Refining a nanobody against a DUF2249 domain-containing protein

The target is a DUF2249 domain-containing protein from a Gammaproteobacteria bacterium.

Target sequence: MSEVIIDVSDLEPPEPLEHILDNLADLPAQHWLRVHHRRDPVPLYRMLQQMGYRWNTDRVDANRFEILIWPADDPDPRTRKPGADAHP

Starting nanobody, numbered sequentially rather than by an antibody scheme: QVQLVESGGGLVQAGGSLRLSCAASGLEFDPLLIGWFRQAPGKEREFVAAIFLRVFELYADSVKGRFTISRDNSKNTQYLQMNSLKPEDTAVYYCAARDVSRTKNGKLKYYWGQGTQVTVSS

This is the structural model for those sequences.
Amino acid sequence: MSEVIIDVSDLEPPEPLEHILDNLADLPAQHWLRVHHRRDPVPLYRMLQQMGYRWNTDRVDANRFEILIWPADDPDPRTRKPGADAHP
Amino acid sequence: QVQLVESGGGLVQAGGSLRLSCAASGLEFDPLLIGWFRQAPGKEREFVAAIFLRVFELYADSVKGRFTISRDNSKNTQYLQMNSLKPEDTAVYYCAARDVSRTKNGKLKYYWGQGTQVTVSS
């Protein structure tokens, strides 16, 4: 299980969403995506749900968010520690 | 070939409304994004509004609550309803569609229309 990491913190709309969706389309099997973002990308979450992904968003500070995204049929990449939360 | 044809631009007084249309032809795929950008004289092109994945609307902060994007999927046509127009909305408005990036094709990321002028007078 391996992680793909992208940082879209310096990009302006619509580029953060484009980069995220591009990386999800090319995501290899047994991989998950971690996104560094300066905002909570609320519009993304409905897209993820429709596309069959789960996610977890952590606010690291006022202008730093980390969004973990994985295929809904894959194990939660955080499950080496029980109780990790996921969104549908 | 992909073609995007805008219509509906024009001159309107501040507070007024306009509806832009973009007819797309030659698209052999659903675009990742289809929507609108604008460019005012002496400024960089900026994002206005788009539909992602055929159904998900995204708006620039400067137009939220005033502009509404919609699409008639059966006609490959999208619309931008612009209400409460302000002089700062004056720009050439471009319809744009973005293909899903493919490693094999080397194609341009975006297809662009020729633009339609929107002028909002005080």

All structures and effects on binding described here are a model's predictions, plausible perhaps, but not measured.

Trial 1 makes the replacements Leu32→Arg + Leu58→Asn + Arg98→Lys + Tyr110→Asn in the starting nanobody, which serves as the template, the best design so far. Leu58 rests against target Pro14, Leu17 and Pro43, while the other three all contact target Glu18. The calculation strongly disfavors the variant and gives it no reliable pose. Disturbing a nonpolar patch and several partners of Glu18 together may be too costly.

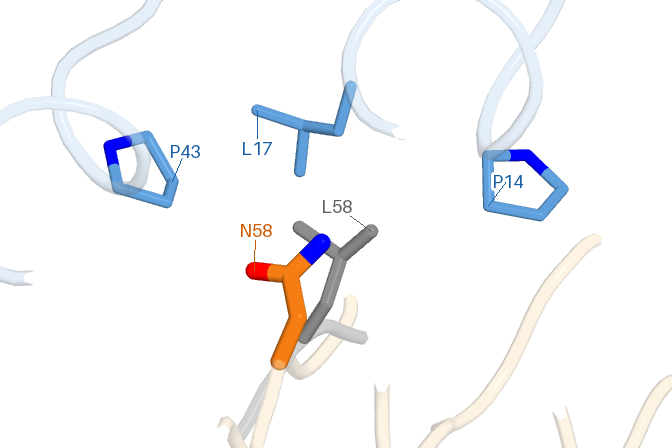
Leu58→Asn is shown with the old side chain in gray, the new one in orange, and target Pro14, Leu17 and Pro43 in blue. The close-ups each come from a single predicted structure, whose polar contacts are dashed; the description keeps to bonds found in a majority of the models.

Trial 2 tests Leu53→Arg + Phe56→Leu + Leu58→Val + Arg98→Lys. In the binder's CDR2 loop, Leu53 touches target Met47 and Met51, and Phe56 lies against Arg46, Met47 and Gln50. This set is strongly disfavored. Its placement is uncertain, but a charge beside the methionines and smaller side chains nearby could spoil the hydrophobic fit.

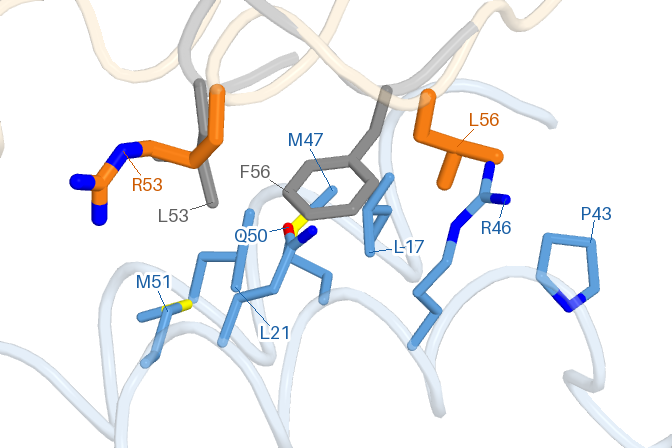
Phe56→Leu and Leu53→Arg are shown with target Arg46, Met47, Gln50 and Met51.

Trial 3 introduces Leu32→Pro + Phe52→Val + Phe56→Val + Tyr110→Ala. Phe52 sits centrally, reaching target Pro14, Leu17, Glu18, Leu21 and Met47. The calculation strongly disfavors the change, and no dependable complex emerges. Three aromatic rings give way to small side chains that probably cannot cover the same surface.

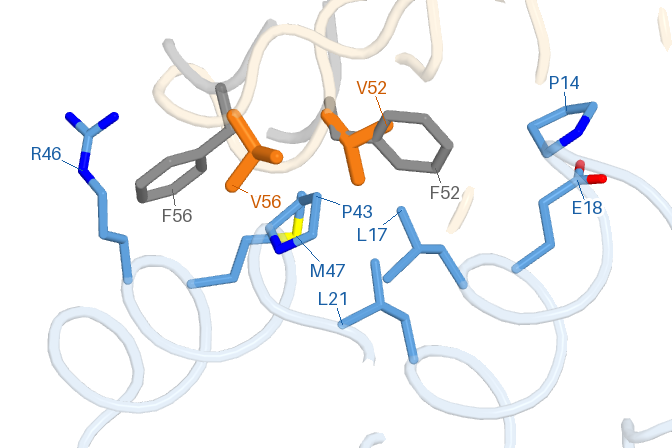
Phe52→Val and Phe56→Val are overlaid on the template's pose near target Leu17, Leu21, Arg46 and Met47.

Trial 4 combines Leu33→Ile + Leu58→Arg + Ser101→Asn + Tyr110→Leu. Both leucines touch target Pro14, Ser101 grazes Asp22, and Tyr110 hydrogen-bonds to Glu18. The combination is strongly disfavored. Its contacts cannot be assigned, although leucine at 110 lacks the hydroxyl that suits a carboxylate, which may contribute.

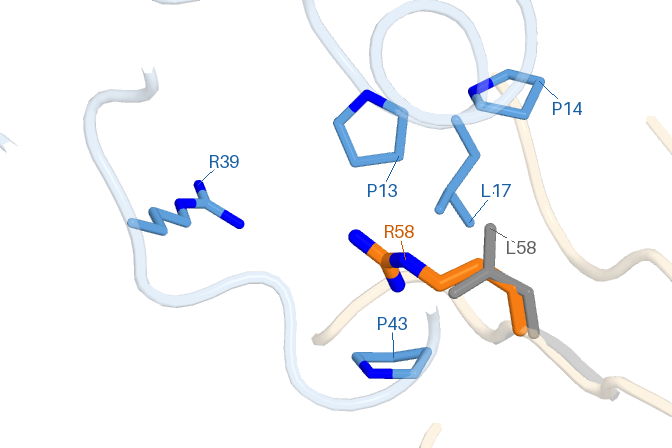
Leu58→Arg is overlaid on the template's pose near target Pro14, Arg39 and Pro43.

Trial 5 makes Leu32→Tyr + Leu33→Asp + Leu58→Trp + Ser101→Pro. In CDR1, Leu32 meets target Glu18 and Leu21, and Leu33 meets Pro14. The variant is strongly disfavored by the calculation. Trp58 keeps the leucine's partners and adds target Pro13, and binder Leu53 reaches target Leu21, but positions 32, 33 and 101 make no lasting contact. The extra CDR2 packing apparently fails to offset the changes elsewhere.

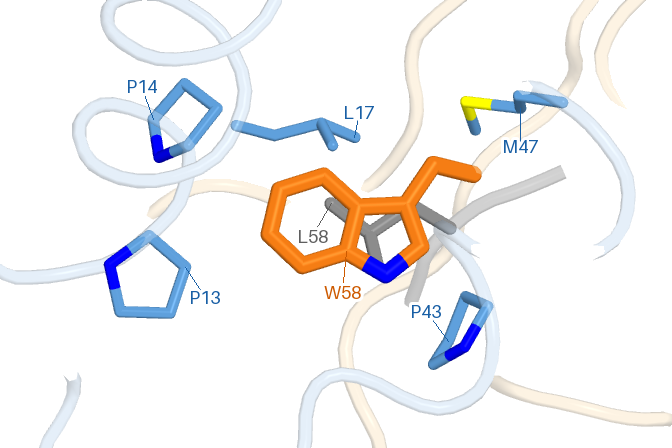
Leu58→Trp is shown with target Pro13, Pro14, Leu17 and Pro43.

Trial 6 tries Leu32→Tyr + Phe56→Leu + Leu58→Val + Tyr110→Asp. Leu32 and Tyr110 share target Glu18, while Phe56 and Leu58 cover the region around target Met47 and Pro43. The calculation strongly disfavors the set and cannot place it with confidence. Asp110 might repel Glu18, compounding the loss of the ring at 56.

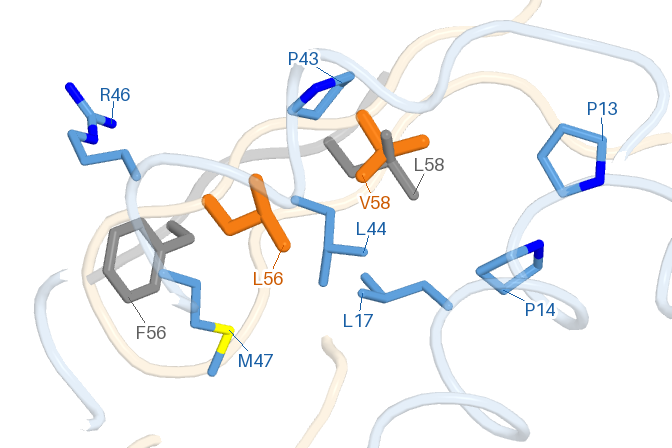
Phe56→Leu and Leu58→Val appear with target Pro14, Pro43, Arg46 and Met47.

Trial 7 applies Leu32→Asp + Leu53→Gln + Val55→Ala + Tyr110→Met. Val55 only brushes target Gln50, whereas Leu53 lies on the target methionines and Leu32 and Tyr110 on Glu18. The result is strongly disfavored, with no trustworthy pose. Bringing an acid toward Glu18 while removing a hydrogen-bond donor is one plausible cause.

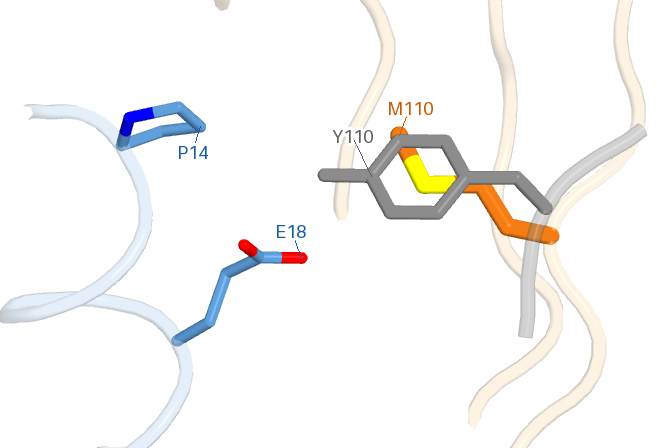
Tyr110→Met is superimposed on the template's pose beside target Pro14 and Glu18.

Trial 8 consists of Leu58→Asp + Ser101→Pro + Thr103→Ser + Gly106→Glu. Leu58 contacts target Pro14, Leu17 and Pro43; of the three CDR3 residues, only Ser101 touches the target, lightly, at Asp22. The calculation strongly disfavors this variant. There is no reliable pose to explain why, though proline restricts the backbone and could distort CDR3.

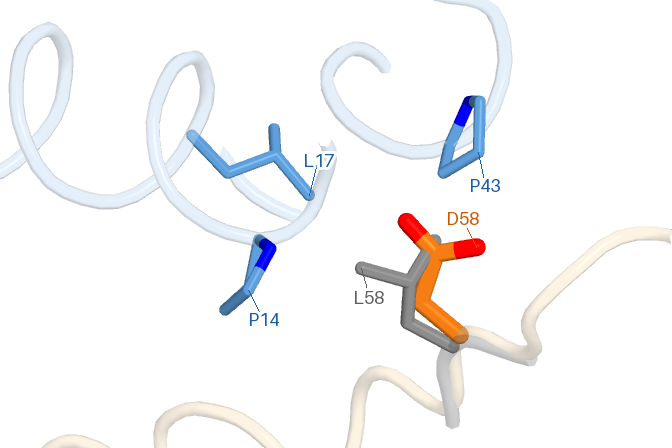
Leu58→Asp is overlaid on the template's pose with target Pro14, Leu17 and Pro43.

Trial 9 makes Leu33→Arg + Arg54→Asn + Ser101→Leu + Gly106→Ala. Leu33 lies against target Pro14 and Ser101 skims Asp22, while the others have no regular partner. The variant is disfavored. Arg33 forms a salt bridge with target Asp22 in place of the Pro14 contact, binder Leu32 leaves Glu18 and Leu21, and binder Leu58 leaves Leu17. The new charge pair seems not to repay the lost packing.

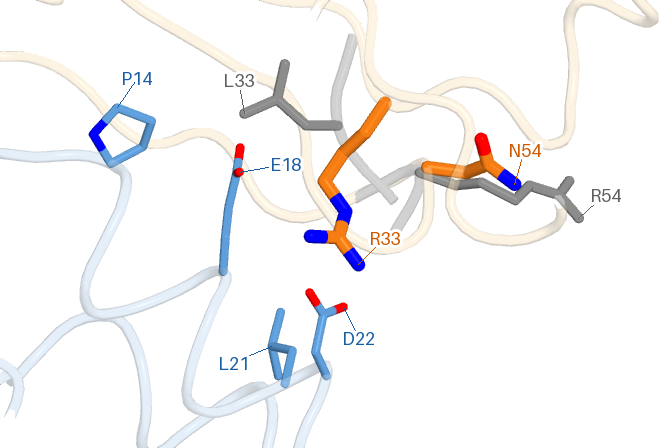
Leu33→Arg and Arg54→Asn appear with target Pro14, Glu18, Leu21 and Asp22.

Trial 10 tests Leu33→Ile + Phe52→Tyr + Leu53→Phe + Ser101→Tyr. Phe52 and Leu53 together cover target Leu17, Leu21, Met47 and Met51. The set is strongly disfavored by the calculation, and its binding geometry is unresolved. A hydroxyl and extra bulk may fit poorly on this nonpolar surface.

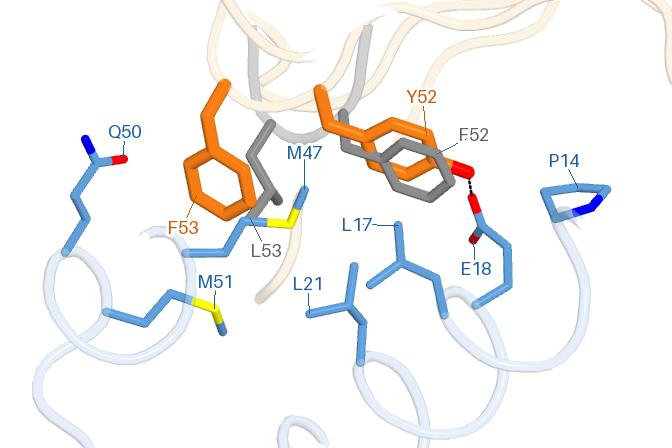
Phe52→Tyr and Leu53→Phe are shown with target Leu17, Leu21, Met47 and Met51.

Trial 11 introduces Leu32→Arg + Phe52→His + Phe56→Tyr + Leu58→Trp. Leu32 and Phe52 share target Glu18 and Leu21, with Phe56 at Met47 and Leu58 at Pro43. The calculation disfavors the variant. The nanobody shifts: Arg32 pairs with target Asp22 and Asp26, His52 hydrogen-bonds to Asp22, Tyr56 meets both methionines, and Trp58 takes over the former partners of Phe52. Binder Leu33 loses target Pro14 and Leu53 loses Met51, so the rearrangement may cost more than it returns.

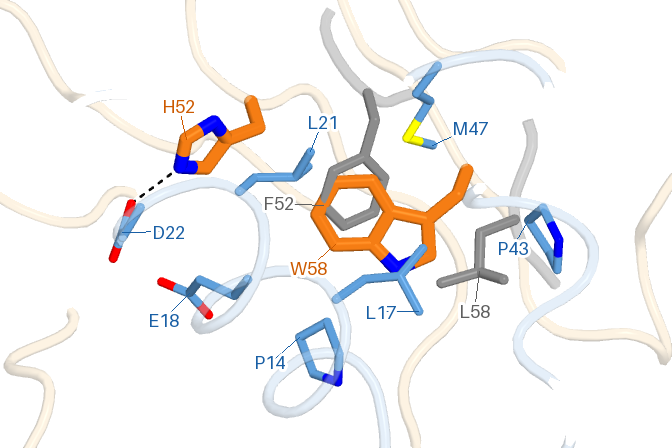
Leu58→Trp and Phe52→His appear with target Leu17, Leu21, Asp22 and Met47.

Trial 12 combines Phe52→Tyr + Val55→Ser + Phe56→Thr + Arg98→Tyr. Both phenylalanines touch target Met47, and Arg98 forms salt bridges with target Glu18 and Asp22. The combination is strongly disfavored and yields no convincing pose. It probably sacrifices both aromatic packing and charge complementarity.

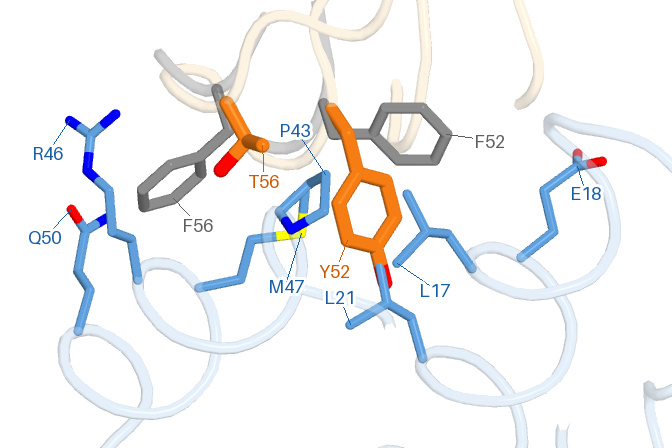
Phe52→Tyr and Phe56→Thr are superimposed on the template's pose near target Leu17, Leu21, Arg46 and Met47.

Trial 13 tries Phe56→Trp + Leu58→Glu + Ser101→Ile + Tyr110→Thr. Phe56 lies along the target helix bearing Arg46 and Gln50, Leu58 meets target Pro43, and Tyr110 engages Glu18. The calculation strongly disfavors these replacements. With the pose in doubt, the cause is open, but threonine may be too short to reach Glu18.

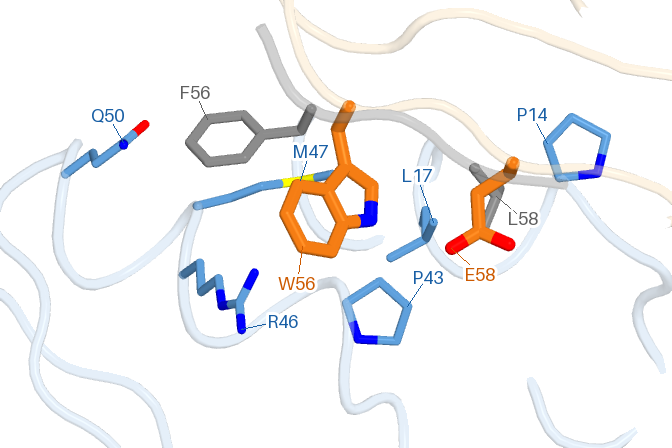
Phe56→Trp and Leu58→Glu are shown with target Pro43, Arg46, Met47 and Gln50.

Trial 14 applies Leu33→Phe + Phe52→Val + Val55→Leu + Leu58→Asn. Leu33, Phe52 and Leu58 all converge on target Pro14. The variant is strongly disfavored and cannot be positioned reliably. Valine at 52 would likely leave a gap that the enlarged side chains elsewhere do not fill.

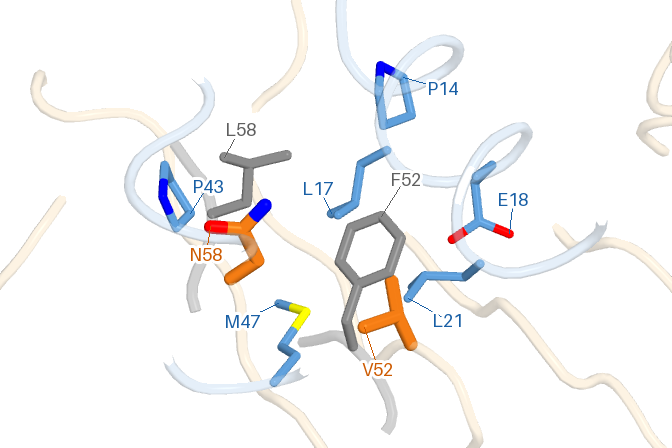
Phe52→Val and Leu58→Asn appear with target Pro14, Leu17, Leu21 and Pro43.

Trial 15 makes Leu33→Val + Val55→Glu + Phe56→Leu + Arg98→Tyr. Leu33 touches target Pro14, Val55 and Phe56 adjoin target Gln50, and Arg98 pairs with Glu18 and Asp22. The calculation strongly disfavors the set, leaving its contacts uncertain. Removing a positive charge and adding a negative one may suit this partly acidic site poorly.

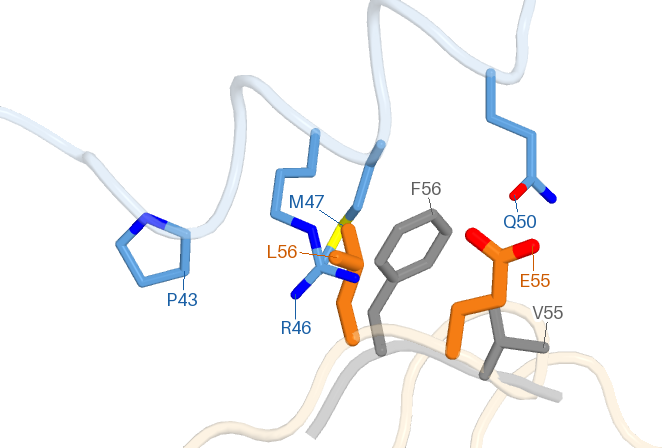
Phe56→Leu and Val55→Glu are overlaid on the template's pose near target Arg46, Met47 and Gln50.

Trial 16 tests Phe29→Ser + Val55→Arg + Ser101→Leu + Lys104→Leu. Val55 and Ser101 make glancing contact with target Gln50 and Asp22, respectively, and the other two have no consistent partner. The variant is favored by the calculation and becomes the template. Arg55 hydrogen-bonds to Gln50, although it approaches the like charge of target Arg46, and binder Leu32 loses its packing on Glu18. The other new residues make no steady contact. The hydrogen bond may help, but its effect is not isolated.

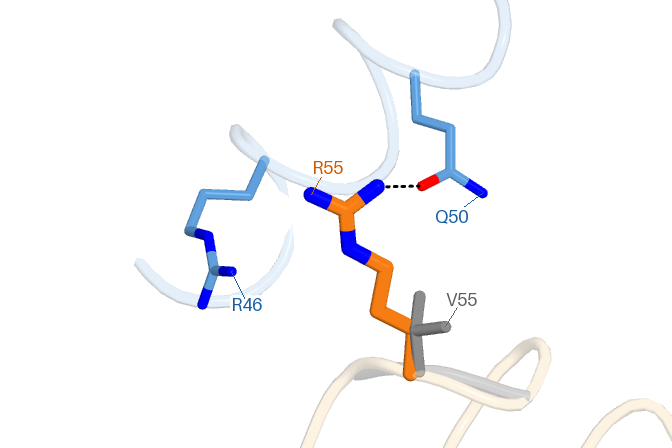
Val55→Arg is shown with target Arg46 and Gln50.

Trial 17 adds Arg54→Gly + Glu57→Pro + Asp99→Pro + Thr103→Ser to this template. None of the four old residues touches the target consistently. The calculation favors the set, and all four are carried forward. The only new contact is a faint one between Pro57 and target Arg46, which explains little. The prolines might stiffen CDR2 and CDR3 in useful conformations.

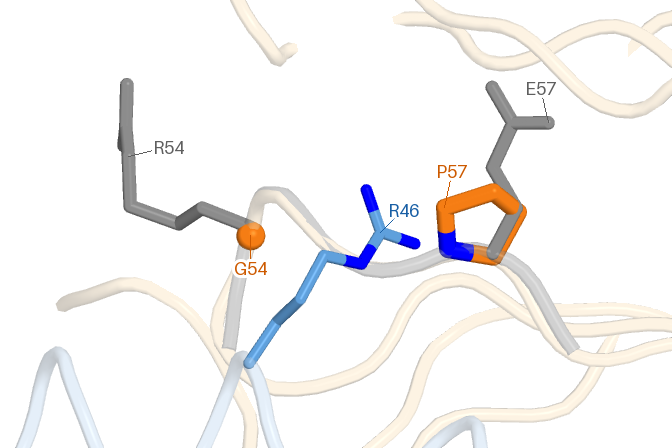
Glu57→Pro and Arg54→Gly appear with target Arg46.

Trial 18 introduces Leu58→Asp + Asn105→Ser + Gly106→Glu + Leu108→Pro. Leu58 still rests on target Pro14, Leu17 and Pro43, while the three CDR3 residues lack stable contacts. The variant is favored and replaces the template. Asp58 retains only Pro43, and binder Arg55 stops packing against Gln50, but binder Leu53 gains target Leu21, and Leu104 gains target Asp22 and Asn23. A reshaped CDR3 may account for the gain. Asp58, Ser103 and Glu106 all occur in trial 8 too, so that outcome probably reflects Pro101 or the different surrounding sequence.

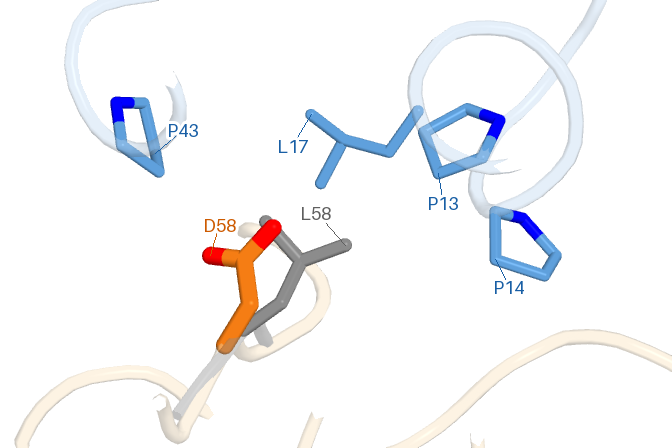
Leu58→Asp is shown with target Pro13, Pro14, Leu17 and Pro43.

The best design overall carries the replacements of trials 16, 17 and 18. The calculation strongly favors it over the starting nanobody and predicts its interface with confidence.

Final sequence: QVQLVESGGGLVQAGGSLRLSCAASGLESDPLLIGWFRQAPGKEREFVAAIFLGRFPDYADSVKGRFTISRDNSKNTQYLQMNSLKPEDTAVYYCAARPVLRSLSEKPKYYWGQGTQVTVSS

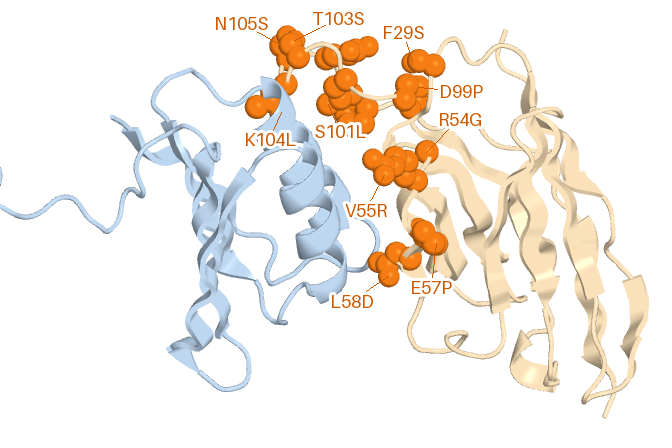
The whole final complex is shown with the target in pale blue, the binder in pale orange, and side chains that differ from the start as orange spheres.

Against this target, the predictions favor a hydrophobic center with polar partners around it. In the final model, binder Phe52 covers target Pro14, Leu17, Leu21 and Met47, Leu53 meets target Leu21 and Met51, and Phe56 lies along target Arg46, Met47 and Gln50. Binder Leu33 and the framework residues Phe37 and Phe47 supply nonpolar surface around target Pro14. The acidic target helix is suited by a positive charge and a hydrogen-bond donor: binder Arg98 bridges Glu18 and Asp22, and Tyr110 bonds to Glu18, which Leu32 also touches in this model.

The rim allows more variety. Binder Arg55 hydrogen-bonds to target Gln50, binder Asp61 pairs with target Arg39, and position 58 can accept aspartate in this setting. Binder Leu101 now rests on target Asp22, and Leu104 spans target Asp22, Asn23 and Asp26, with a backbone hydrogen bond to the last.

Every variant that alters binder position 32, 33, 52, 53, 56, 98 or 110 is disfavored, although always alongside other replacements, so none is shown to be individually essential. The predictions thus favor keeping these side chains, avoiding trades of central packing for new salt bridges, treating proline at 101 with caution, and seeking gains at the rim and in the supporting loop positions.